# Fitting an antibody Fv to a Cro/CI family regulator

The site on this Cro/CI family transcriptional regulator from Oceanospirillales posed a mixed chemical problem. Acidic side chains lined a helix, nonpolar groups lay on either side, and a glycine-containing loop offered mostly backbone. A binder had to accommodate all three within one footprint.

Target sequence: MNTYQKLLKRFDGNKSRVAKALGISQPAVTQWKGVIPRSQADRVDELTGGEISIAEIVRDHRRARQVRDK

Starting antibody Fv: VH: QVQLVQSGAEMKKPGSSVKVSCKASGGSDKTQRSDWVRQAPGQGLEWMGGIFRFFGTTKYAEKFQGRLTITADRATNTAYMELSSLRFEDTAIYYCARAARRGRPTRPLGYWGQGTLVTVSS VL: DIVMTQSPLSLPVTPGEPASISCRSNQSLENDLGNLLLNWYLQRPGQSPQVLIYFASNRFPGVPDRFSGSGSGTDFTLKISRVEAEDVGVYYCMQFLPTPDTFGPGTKVDIK

Backbone model:
């Protein structure tokens, strides 16, 4: 389960609650396409008390790049 | 075991700039956030801003926006702050601080530098 | 900006007795996941600050168990069950819910 899925699960699958917690629109969360963007990494780390960390989000970005480049 | 060592005291004139360095030493430092906090003589602590070193994202307190620049050099494990257009009220001890837990709660500032006195006088 | 207050601002203590420091914010420090985004710091005379408590109630590693934190919403308390001479200094609460982070004014703990 990647960091996006963990975050979404913390909000019971509700993208609108994720958006509210981060101070962004729900369409913006949908535009993430299942990967937490670098621009939100620090906010997610702070929001979750580090249970979803910047390091984990970076790892998910590297994994997504590896899959695309195959 | 991680030590934050800051550059030495500075005497500055109003209108000039100061750049303070903060080098981490004495162990592997995997924290991704460096903050700057200042303390005027006889006063409390004031958060100035911080940088997430991995992405280079900076945050500044609004009162410092436009004259504070925070940077980091990961190769030398050094963070910097530069405060421009110095005023007499900028006389303070400037501390660097880092979150203590790698990849976990980013806000307990568990490592602090020794402080750098910046005195602004004519 | 979130305004933090502390009381008392000056707290004379006798070694061996308990001490209690209050911190209040002008809005809730609970985020949408129920975390309380407040830390406590101690600055001993002539030293840099050090963290004591994070997320309102968690002792930072190495902090003696005579220090405890509690609270909810806008009201937070740091307690020292039995004050020791080394506990003198200024205690700051700090919120980090929205940027900018803000400190309380400090509570100076000193020996009577």
């Amino acid at each position: 389960m990647n960091t996006y899925q963990k975050l979404l699960k913390r909000f019971d699958g509700n993208k609108s609650r994720v958006a509210k917690a981060l101070g962004i629109s729900q369409p913006a969360v949908t535009q993430w396409k299942g990967v937490i963007p670098r621009s939100q990494a620090d906010r997610v780390d702070e929001l979750t008390g580090g249970e979803i960390s910047i390091a984990e989000i970076v790892r998910d970005h590297r994994r997504a790049r590896q899959v695309r480049d195959k | 075991q991680v030590q934050l060592v800051q550059s030495g005291a500075e005497m500055k004139k109003p209108g000039s700039s100061v750049k303070v360095s903060c080098k981490a030493s004495g162990g592997s430092d995997k924290t991704q956030r460096s903050d700057w906090v200042r303390q005027a003589p006889g006063q409390g602590l004031e958060w100035m801003g911080g940088i997430f070193r991995f992405f280079g994202t900076t945050k500044y307190a609004e009162k410092f926006q436009g004259r504070l620049t925070i940077t980091a050099d990961r190769a030398t494990n050094t963070a910097y702050m530069e405060l421009s257009s110095l005023r007499f009220e900028d006389t303070a001890i400037y501390y660097c601080a880092r979150a203590a837990r790698r990849g976990r709660p980013t806000r307990p500032l568990g490592y602090w530098g020794q402080g750098t006195l910046v005195t602004v006088s004519s | 900006d979130i305004v933090m207050t502390q009381s008392p601002l000056s707290l004379p203590v006798t070694p061996g007795e308990p001490a209690s420091i209050s911190c209040r914010s002008n809005q809730s420090l609970e985020n949408d996941l129920g975390n309380l985004l407040l830390n406590w710091y101690l600055q001993r005379p002539g030293q840099s600050p050090q963290v004591l408590i994070y997320f309102a109630s968690n002792r930072f590693p190495g902090v003696p168990d005579r220090f405890s934190g509690s609270g909810s919403g806008t009201d937070f308390t740091l307690k020292i069950s039995r004050v020791e001479a080394e506990d003198v200094g200024v205690y700051y609460c700090m919120q980090f819910l929205p940027t900018p982070d803000t400190f309380g004014p400090g509570t100076k703990v000193d020996i009577k």

HC and LC mark the binder's heavy and light chains, and numbering is sequential along each chain. Every effect on binding described here came from a calculation on a modelled structure, with nothing measured experimentally.

At the start, HC CDR2 lay against the target around D42 and I54, HC CDR3 reached target E46 and G49, and LC CDR1 covered target F11, L47 and T48. Each variant was built on the running best and compared with it.

## Variant 1: HC F52Y, LC N35I and LC L37F

HC F52 rested against target D42 and I54, LC N35 hydrogen-bonded to the backbone of target L47, and LC L37 had no consistent partner.

Together, the mutations were predicted to be beneficial, and all were carried forward. HC Y52 kept the old contacts and added a hydrogen bond to target E46, plausibly through its new hydroxyl. LC I35 traded the backbone bond for contact with target T48, while LC F37 grazed target E46, L47 and G49. HC F55 lost touch with target V58. Either polar pairing or nonpolar fit could have contributed.

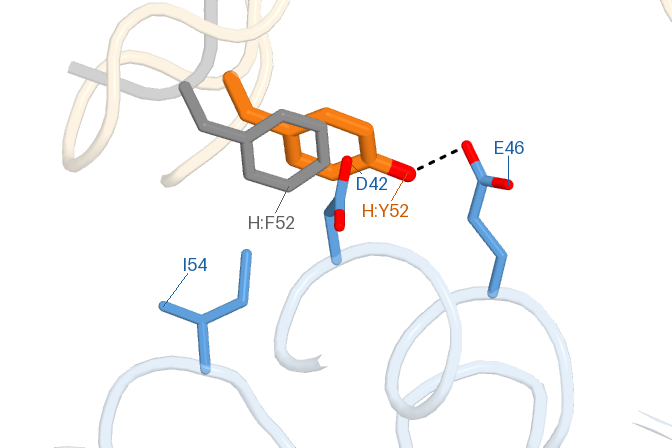
HC F52Y beside target D42, E46 and I54, with the old side chain gray, the new one orange and target residues blue. These views use one predicted model apiece and draw its polar contacts as dashes; a bond that most other predictions lack is treated as absent in the text.

## Variant 2: HC T106S, LC L33T and LC F55M

HC T106 touched target D45 and shared a backbone hydrogen bond with target G49. LC L33 nestled among target R10, F11, L47 and T48, and LC F55 covered target G49.

This variant was expected to be a much weaker binder and was dropped. It could not be placed reliably on the target. A shorter, polar threonine may have suited the largely nonpolar patch poorly, although no mutation was isolated.

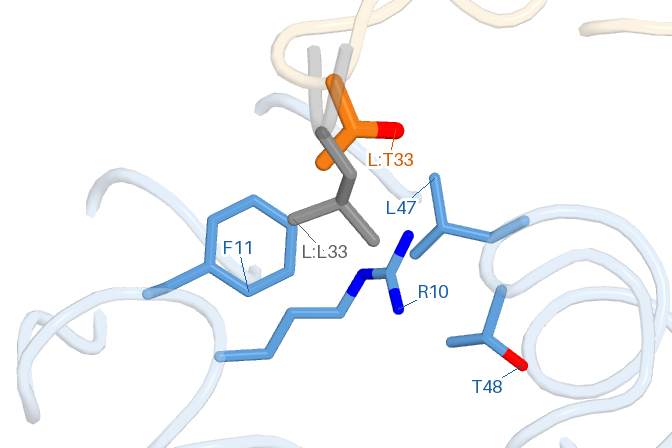
LC L33T with target R10, F11, L47 and T48.

## Variant 3: HC F55Y

The ring of HC F55 lay against target R38, A41 and I54.

Adding a hydroxyl was predicted to be deleterious, so phenylalanine stayed. The binding geometry became uncertain. Perhaps the hydroxyl lacked room, or a partner to compensate for lost water.

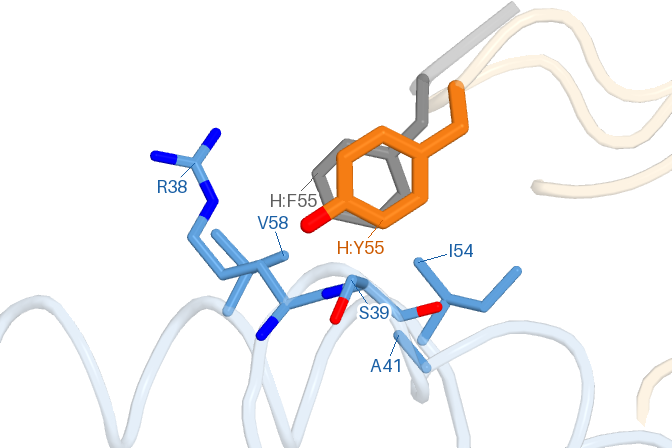
HC F55Y with target R38, S39, A41, I54 and V58.

## Variant 4: HC Y52H, HC F54Y and LC L33V

HC Y52 touched target D42 and I54 and hydrogen-bonded to target E46. HC F54 met target I54 and V58, while LC L33 occupied the patch around target F11.

The combination was predicted to be strongly deleterious and was discarded. No dependable complex emerged. The smaller histidine and valine may have left gaps, and tyrosine may have brought unwelcome polarity to an aliphatic surface.

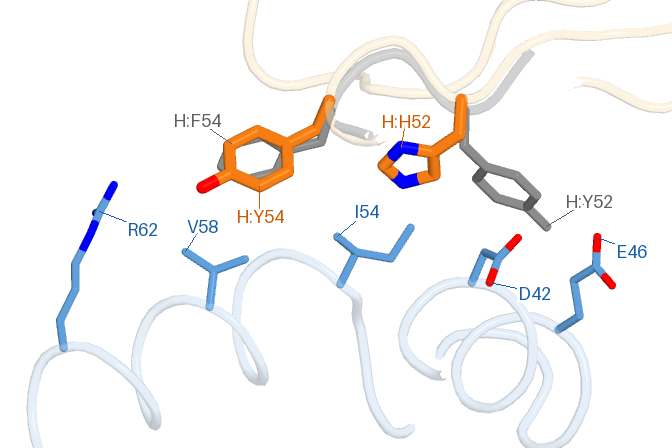
HC Y52H and HC F54Y laid onto the earlier pose, with target D42, E46, I54, V58 and R62.

## Variant 5: HC Y52L, HC R104L and HC R107L

Target E46 accepted a hydrogen bond from HC Y52 and formed a salt bridge with HC R107. HC R104 only brushed target G49 and G50.

A much weaker binder was expected, and the running best stood. The variant's placement was unresolved. Leucine side chains supply neither positive charge nor hydrogen bonds, so they plausibly matched the acidic helix poorly.

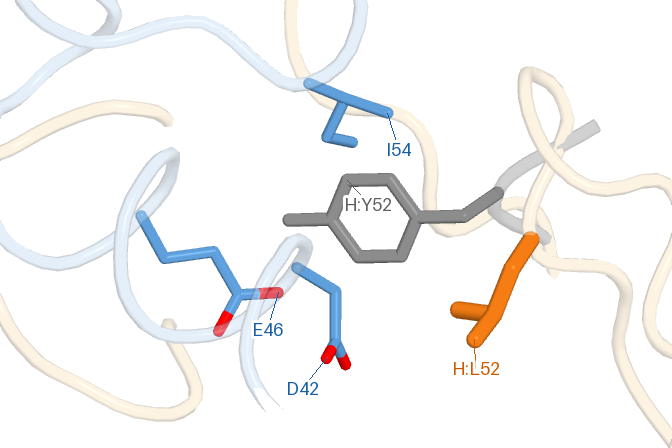
HC Y52L with target D42, E46 and I54.

## Variant 6: HC F54V, HC K59S and HC P105G

HC F54 contacted target I54 and V58, HC K59 formed a salt bridge with target E46, and HC P105 skimmed target G49 and G50.

These mutations were predicted to be deleterious and were not kept. HC V54 and HC S59 made no lasting contact, and target E46 also lost its salt bridge to HC R33 and its packing against HC Y52. HC G105 gained a backbone hydrogen bond with target G49 and HC F55 regained target V58, apparently too little to compensate.

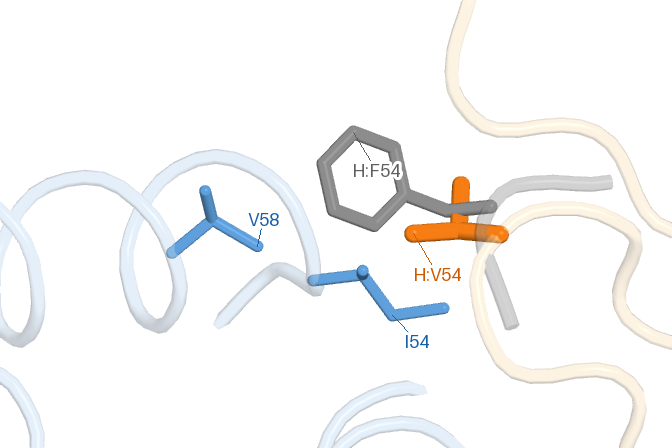
HC F54V with target I54 and V58.

## Variant 7: HC Y52F, HC R104Y and LC L33F

HC Y52 donated a hydrogen bond to target E46, HC R104 skirted the target's glycine loop, and LC L33 sat among target R10, F11, L47 and T48.

The result was expected to be a far weaker binder and was set aside. Its contacts could not be assigned with confidence. Because the starting design had accommodated HC F52, crowding by LC F33 or the change at HC R104 may have added to the loss of the hydroxyl.

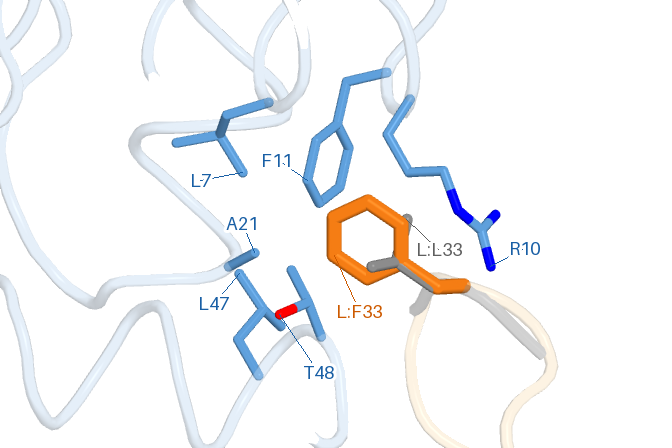
LC L33F laid onto the earlier pose, with target L7, R10, F11, A21, L47 and T48.

## Variant 8: LC D32P

In the running best, LC D32 leaned against target A21.

Proline was predicted to be beneficial and was carried forward. LC P32 touched both A21 and L47 of the target, and HC F55 recovered contact with target V58. A nonpolar ring probably suited these neighbours better than a carboxylate, and it may also have stiffened the loop.

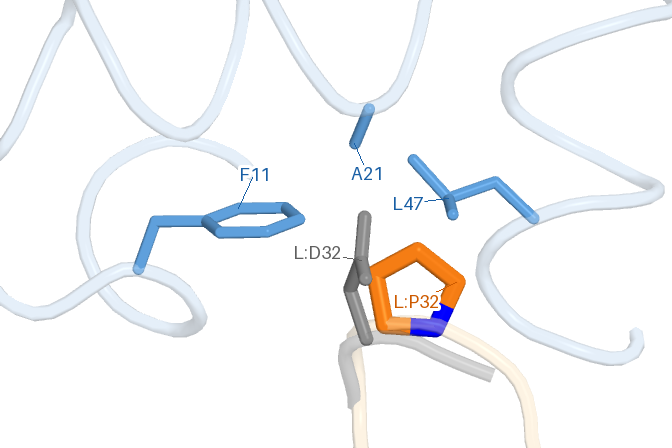
LC D32P with target F11, A21 and L47.

## Variant 9: LC N31Y

LC N31 hydrogen-bonded to the backbone of target L47.

This mutation alone was predicted to be strongly deleterious, and asparagine was retained. The model gave no trustworthy arrangement of the complex. The much longer tyrosine probably could not reproduce a bond made by a compact amide close to the target backbone.

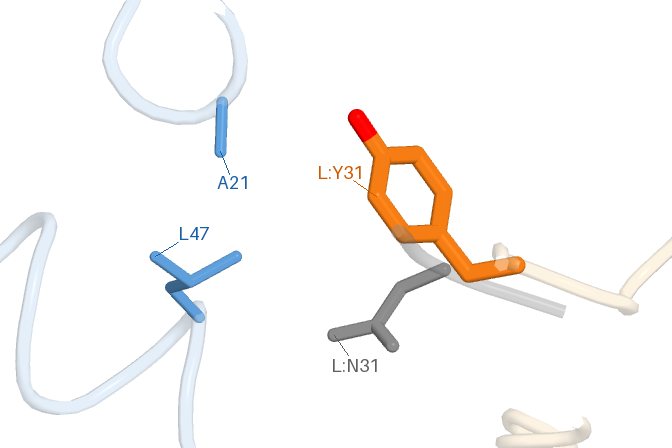
LC N31Y laid onto the earlier pose, with target A21 and L47.

## Variant 10: HC P105R, HC P108Y and HC L109I

HC P105 lightly touched target G49, G50 and E51, whereas HC P108 and HC L109 had no regular target contact.

Expected to be a stronger binder, this variant became the running best. HC R105 lay against target E51, without a salt bridge, while HC Y108 and HC I109 remained unengaged. Positive charge near glutamate may have helped, as may the backbone freedom gained by replacing the prolines.

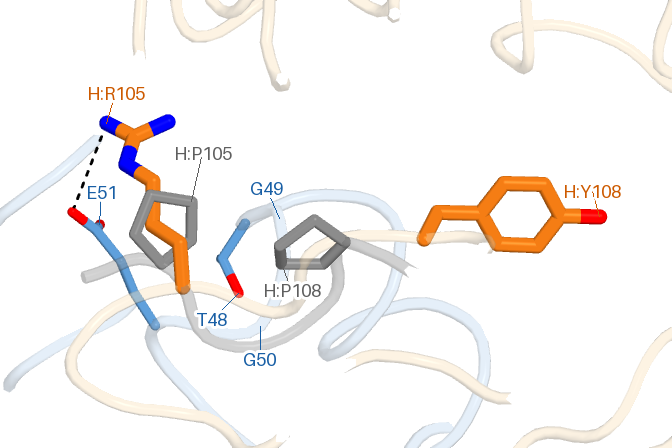
HC P105R and HC P108Y with target T48, G49, G50 and E51.

## Variant 11: HC G56D and HC R102H

Neither HC G56 nor HC R102 touched the target consistently.

The pair was predicted to be beneficial and was kept. Neither new residue engaged the target, so direct contacts did not explain the gain. Elsewhere, salt bridges formed from HC R104 to target E51 and from HC R107 to target D42, while HC Y52 lost its hold on target E46. An indirect adjustment of the loops was a possible cause.

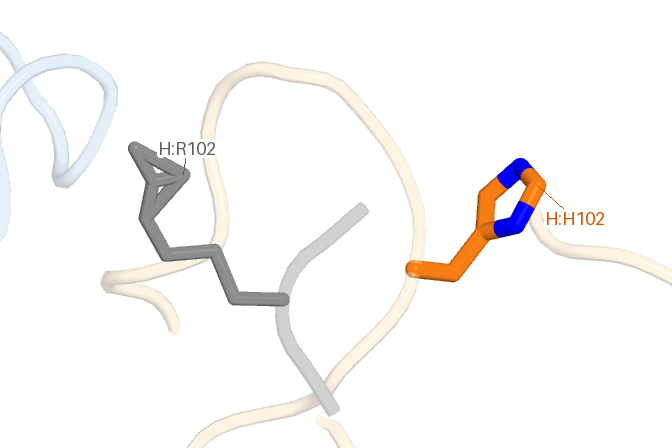
HC R102H, with the old binder laid onto the new pose and no target residue close enough to draw.

## Variant 12: LC I35E

LC I35 sat against target T48.

With glutamate there, the Fv was expected to be a much weaker binder, so isoleucine stayed. No reliable binding mode was found. Both asparagine and isoleucine had been accommodated here, suggesting that the difficulty was a negative charge near the backbone carbonyls at the end of the target's acidic helix.

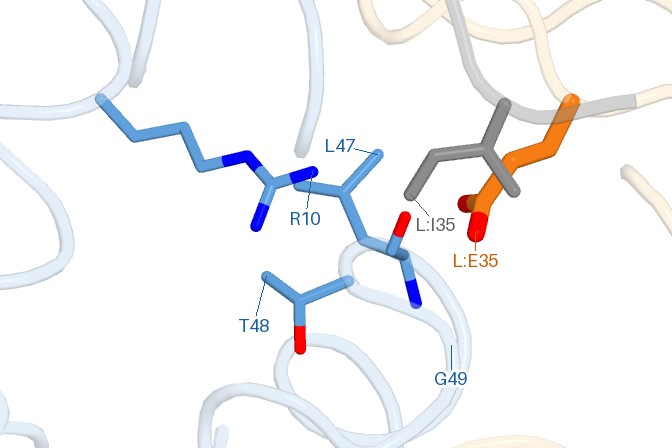
LC I35E with target R10, L47, T48 and G49.

## Variant 13: HC Q32L and HC R104G

HC Q32 had no stable target partner, while HC R104 lay along target E51 and formed a salt bridge with it.

The change was predicted to be deleterious and was dropped. HC L32 remained unengaged, and HC G104 only grazed target G50 and E51. The lost salt bridge or a floppier loop seemed the likeliest reason, though the mutations were not tested separately.

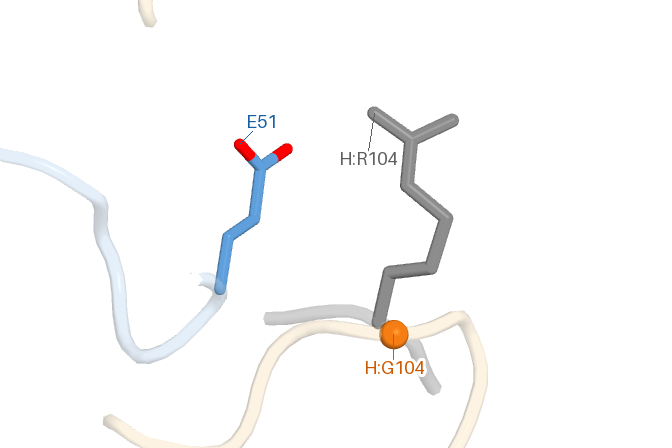
HC R104G with target E51.

## Variant 14: HC Q32L, HC F54L and HC R107I

HC Q32 lacked a target partner, and HC F54 met target I54 and V58. HC R107 formed salt bridges with target D42 and D45, touched target E46 and shared a backbone hydrogen bond with target G49.

This variant was expected to be a stronger binder and became the running best. The binder shifted on the target. HC L32 and HC I107 made no persistent contact, and HC L54 only brushed target R38, A41, I54 and V58.

HC Y52 regained its hydrogen bond to target E46, HC F55 reached target S39, and HC R101 bonded to the backbone of target G50. HC R105 also escaped the like charge of target R10. Against this, HC R104 lost its salt bridge to target E51 and LC P32 left target L47. The predicted gain probably reflected the overall repositioning.

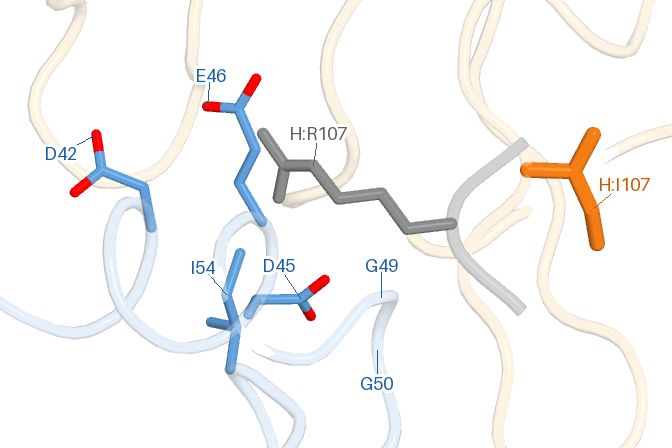
HC R107I with target D42, D45, E46, G49, G50 and I54.

## Variant 15: HC F55L

HC F55 now rested against target R38 and S39.

Leucine was predicted to be roughly neutral, and the running best was unchanged. HC L55 touched target A41 and D42 instead, HC Y52 settled against target E46 and I54, and HC L54 met target V58. One nonpolar arrangement seemed to substitute for another.

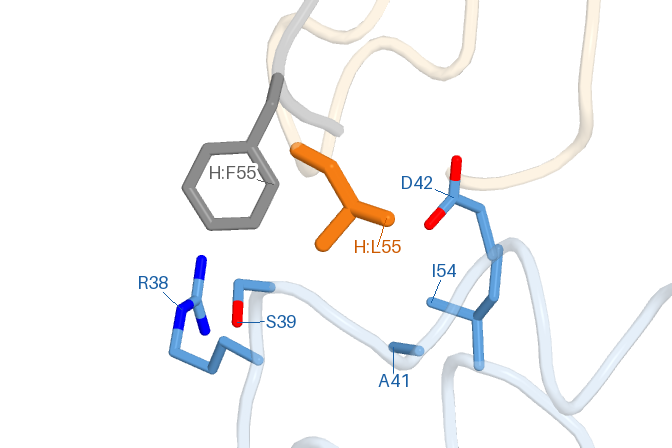
HC F55L with target R38, S39, A41, D42 and I54.

## Variant 16: HC F55L, HC R105P and HC Y108P

HC F55 contacted target R38 and S39, and HC R105 skimmed target G49 and G50. HC Y108 by now hydrogen-bonded to target D45 and lay against target E46.

A weaker binder was expected, and the mutations were not kept. HC L55 met target A41, D42 and I54, HC P105 grazed target G49 and E51, and HC P108 was disengaged. HC R104 moved away from the like charge of target K6 but lost its hydrogen bonds to the backbone of target E51. Since HC F55L alone had appeared neutral, the prolines were the likely cause, perhaps by removing the tyrosine's contacts and reshaping the loop.

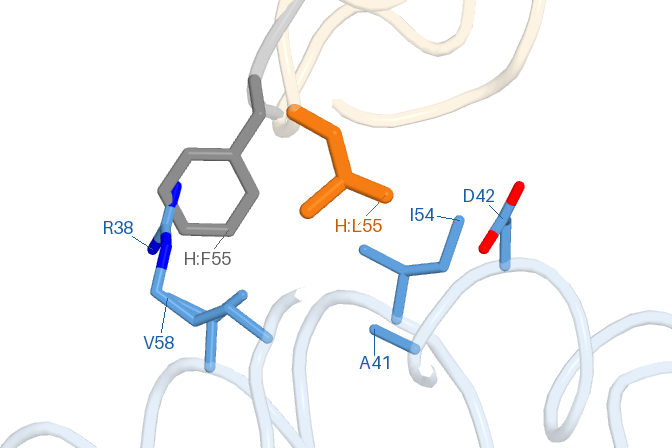
HC F55L, with the old binder laid onto the new pose, beside target R38, A41, D42, I54 and V58.

## The resulting design

Variant 14 was the overall best and was expected to be a much stronger binder than the start, with a confidently modelled interface. It carried HC Q32L, F52Y, F54L, G56D, R102H, P105R, R107I, P108Y and L109I, along with LC D32P, N35I and L37F.

Final sequence: VH: QVQLVQSGAEMKKPGSSVKVSCKASGGSDKTLRSDWVRQAPGQGLEWMGGIYRLFDTTKYAEKFQGRLTITADRATNTAYMELSSLRFEDTAIYYCARAARHGRRTIYIGYWGQGTLVTVSS VL: DIVMTQSPLSLPVTPGEPASISCRSNQSLENPLGILFLNWYLQRPGQSPQVLIYFASNRFPGVPDRFSGSGSGTDFTLKISRVEAEDVGVYYCMQFLPTPDTFGPGTKVDIK

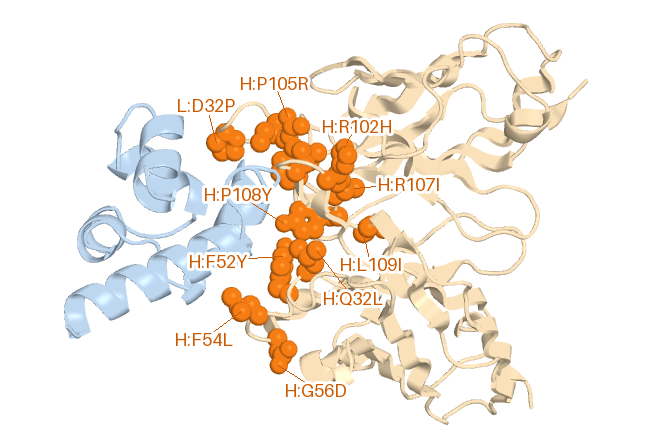
The final complex, with the target pale blue, the binder pale orange and side chains that differ from the start as orange spheres.

## What this target wanted from a binder

Around target F11, A21, L47 and T48, the predictions favored compact nonpolar side chains at LC P32, L33 and I35, with the small amide of LC N31 bonding to the target backbone. The rings of LC F37 and LC F55 covered target E46 and G49, respectively.

Along the acidic helix, they favored hydrogen-bond donors and well-placed positive charge: HC Y52 and HC R33 at target E46, and HC T106 and HC Y108 at target D45. HC R101, R104 and T106 held the target backbone from G49 to E51. HC position 55 accepted either phenylalanine or leucine. Individual salt bridges could be given up when the binder gained other contacts.

The clearest predicted liabilities, each tested alone, were a bulky ring at LC 31, negative charge at LC 35 and, less severely, a hydroxyl on HC F55. Combined mutations argued more tentatively against replacing LC L33, stripping target E46 of its partners, or restoring the prolines at HC 105 and 108.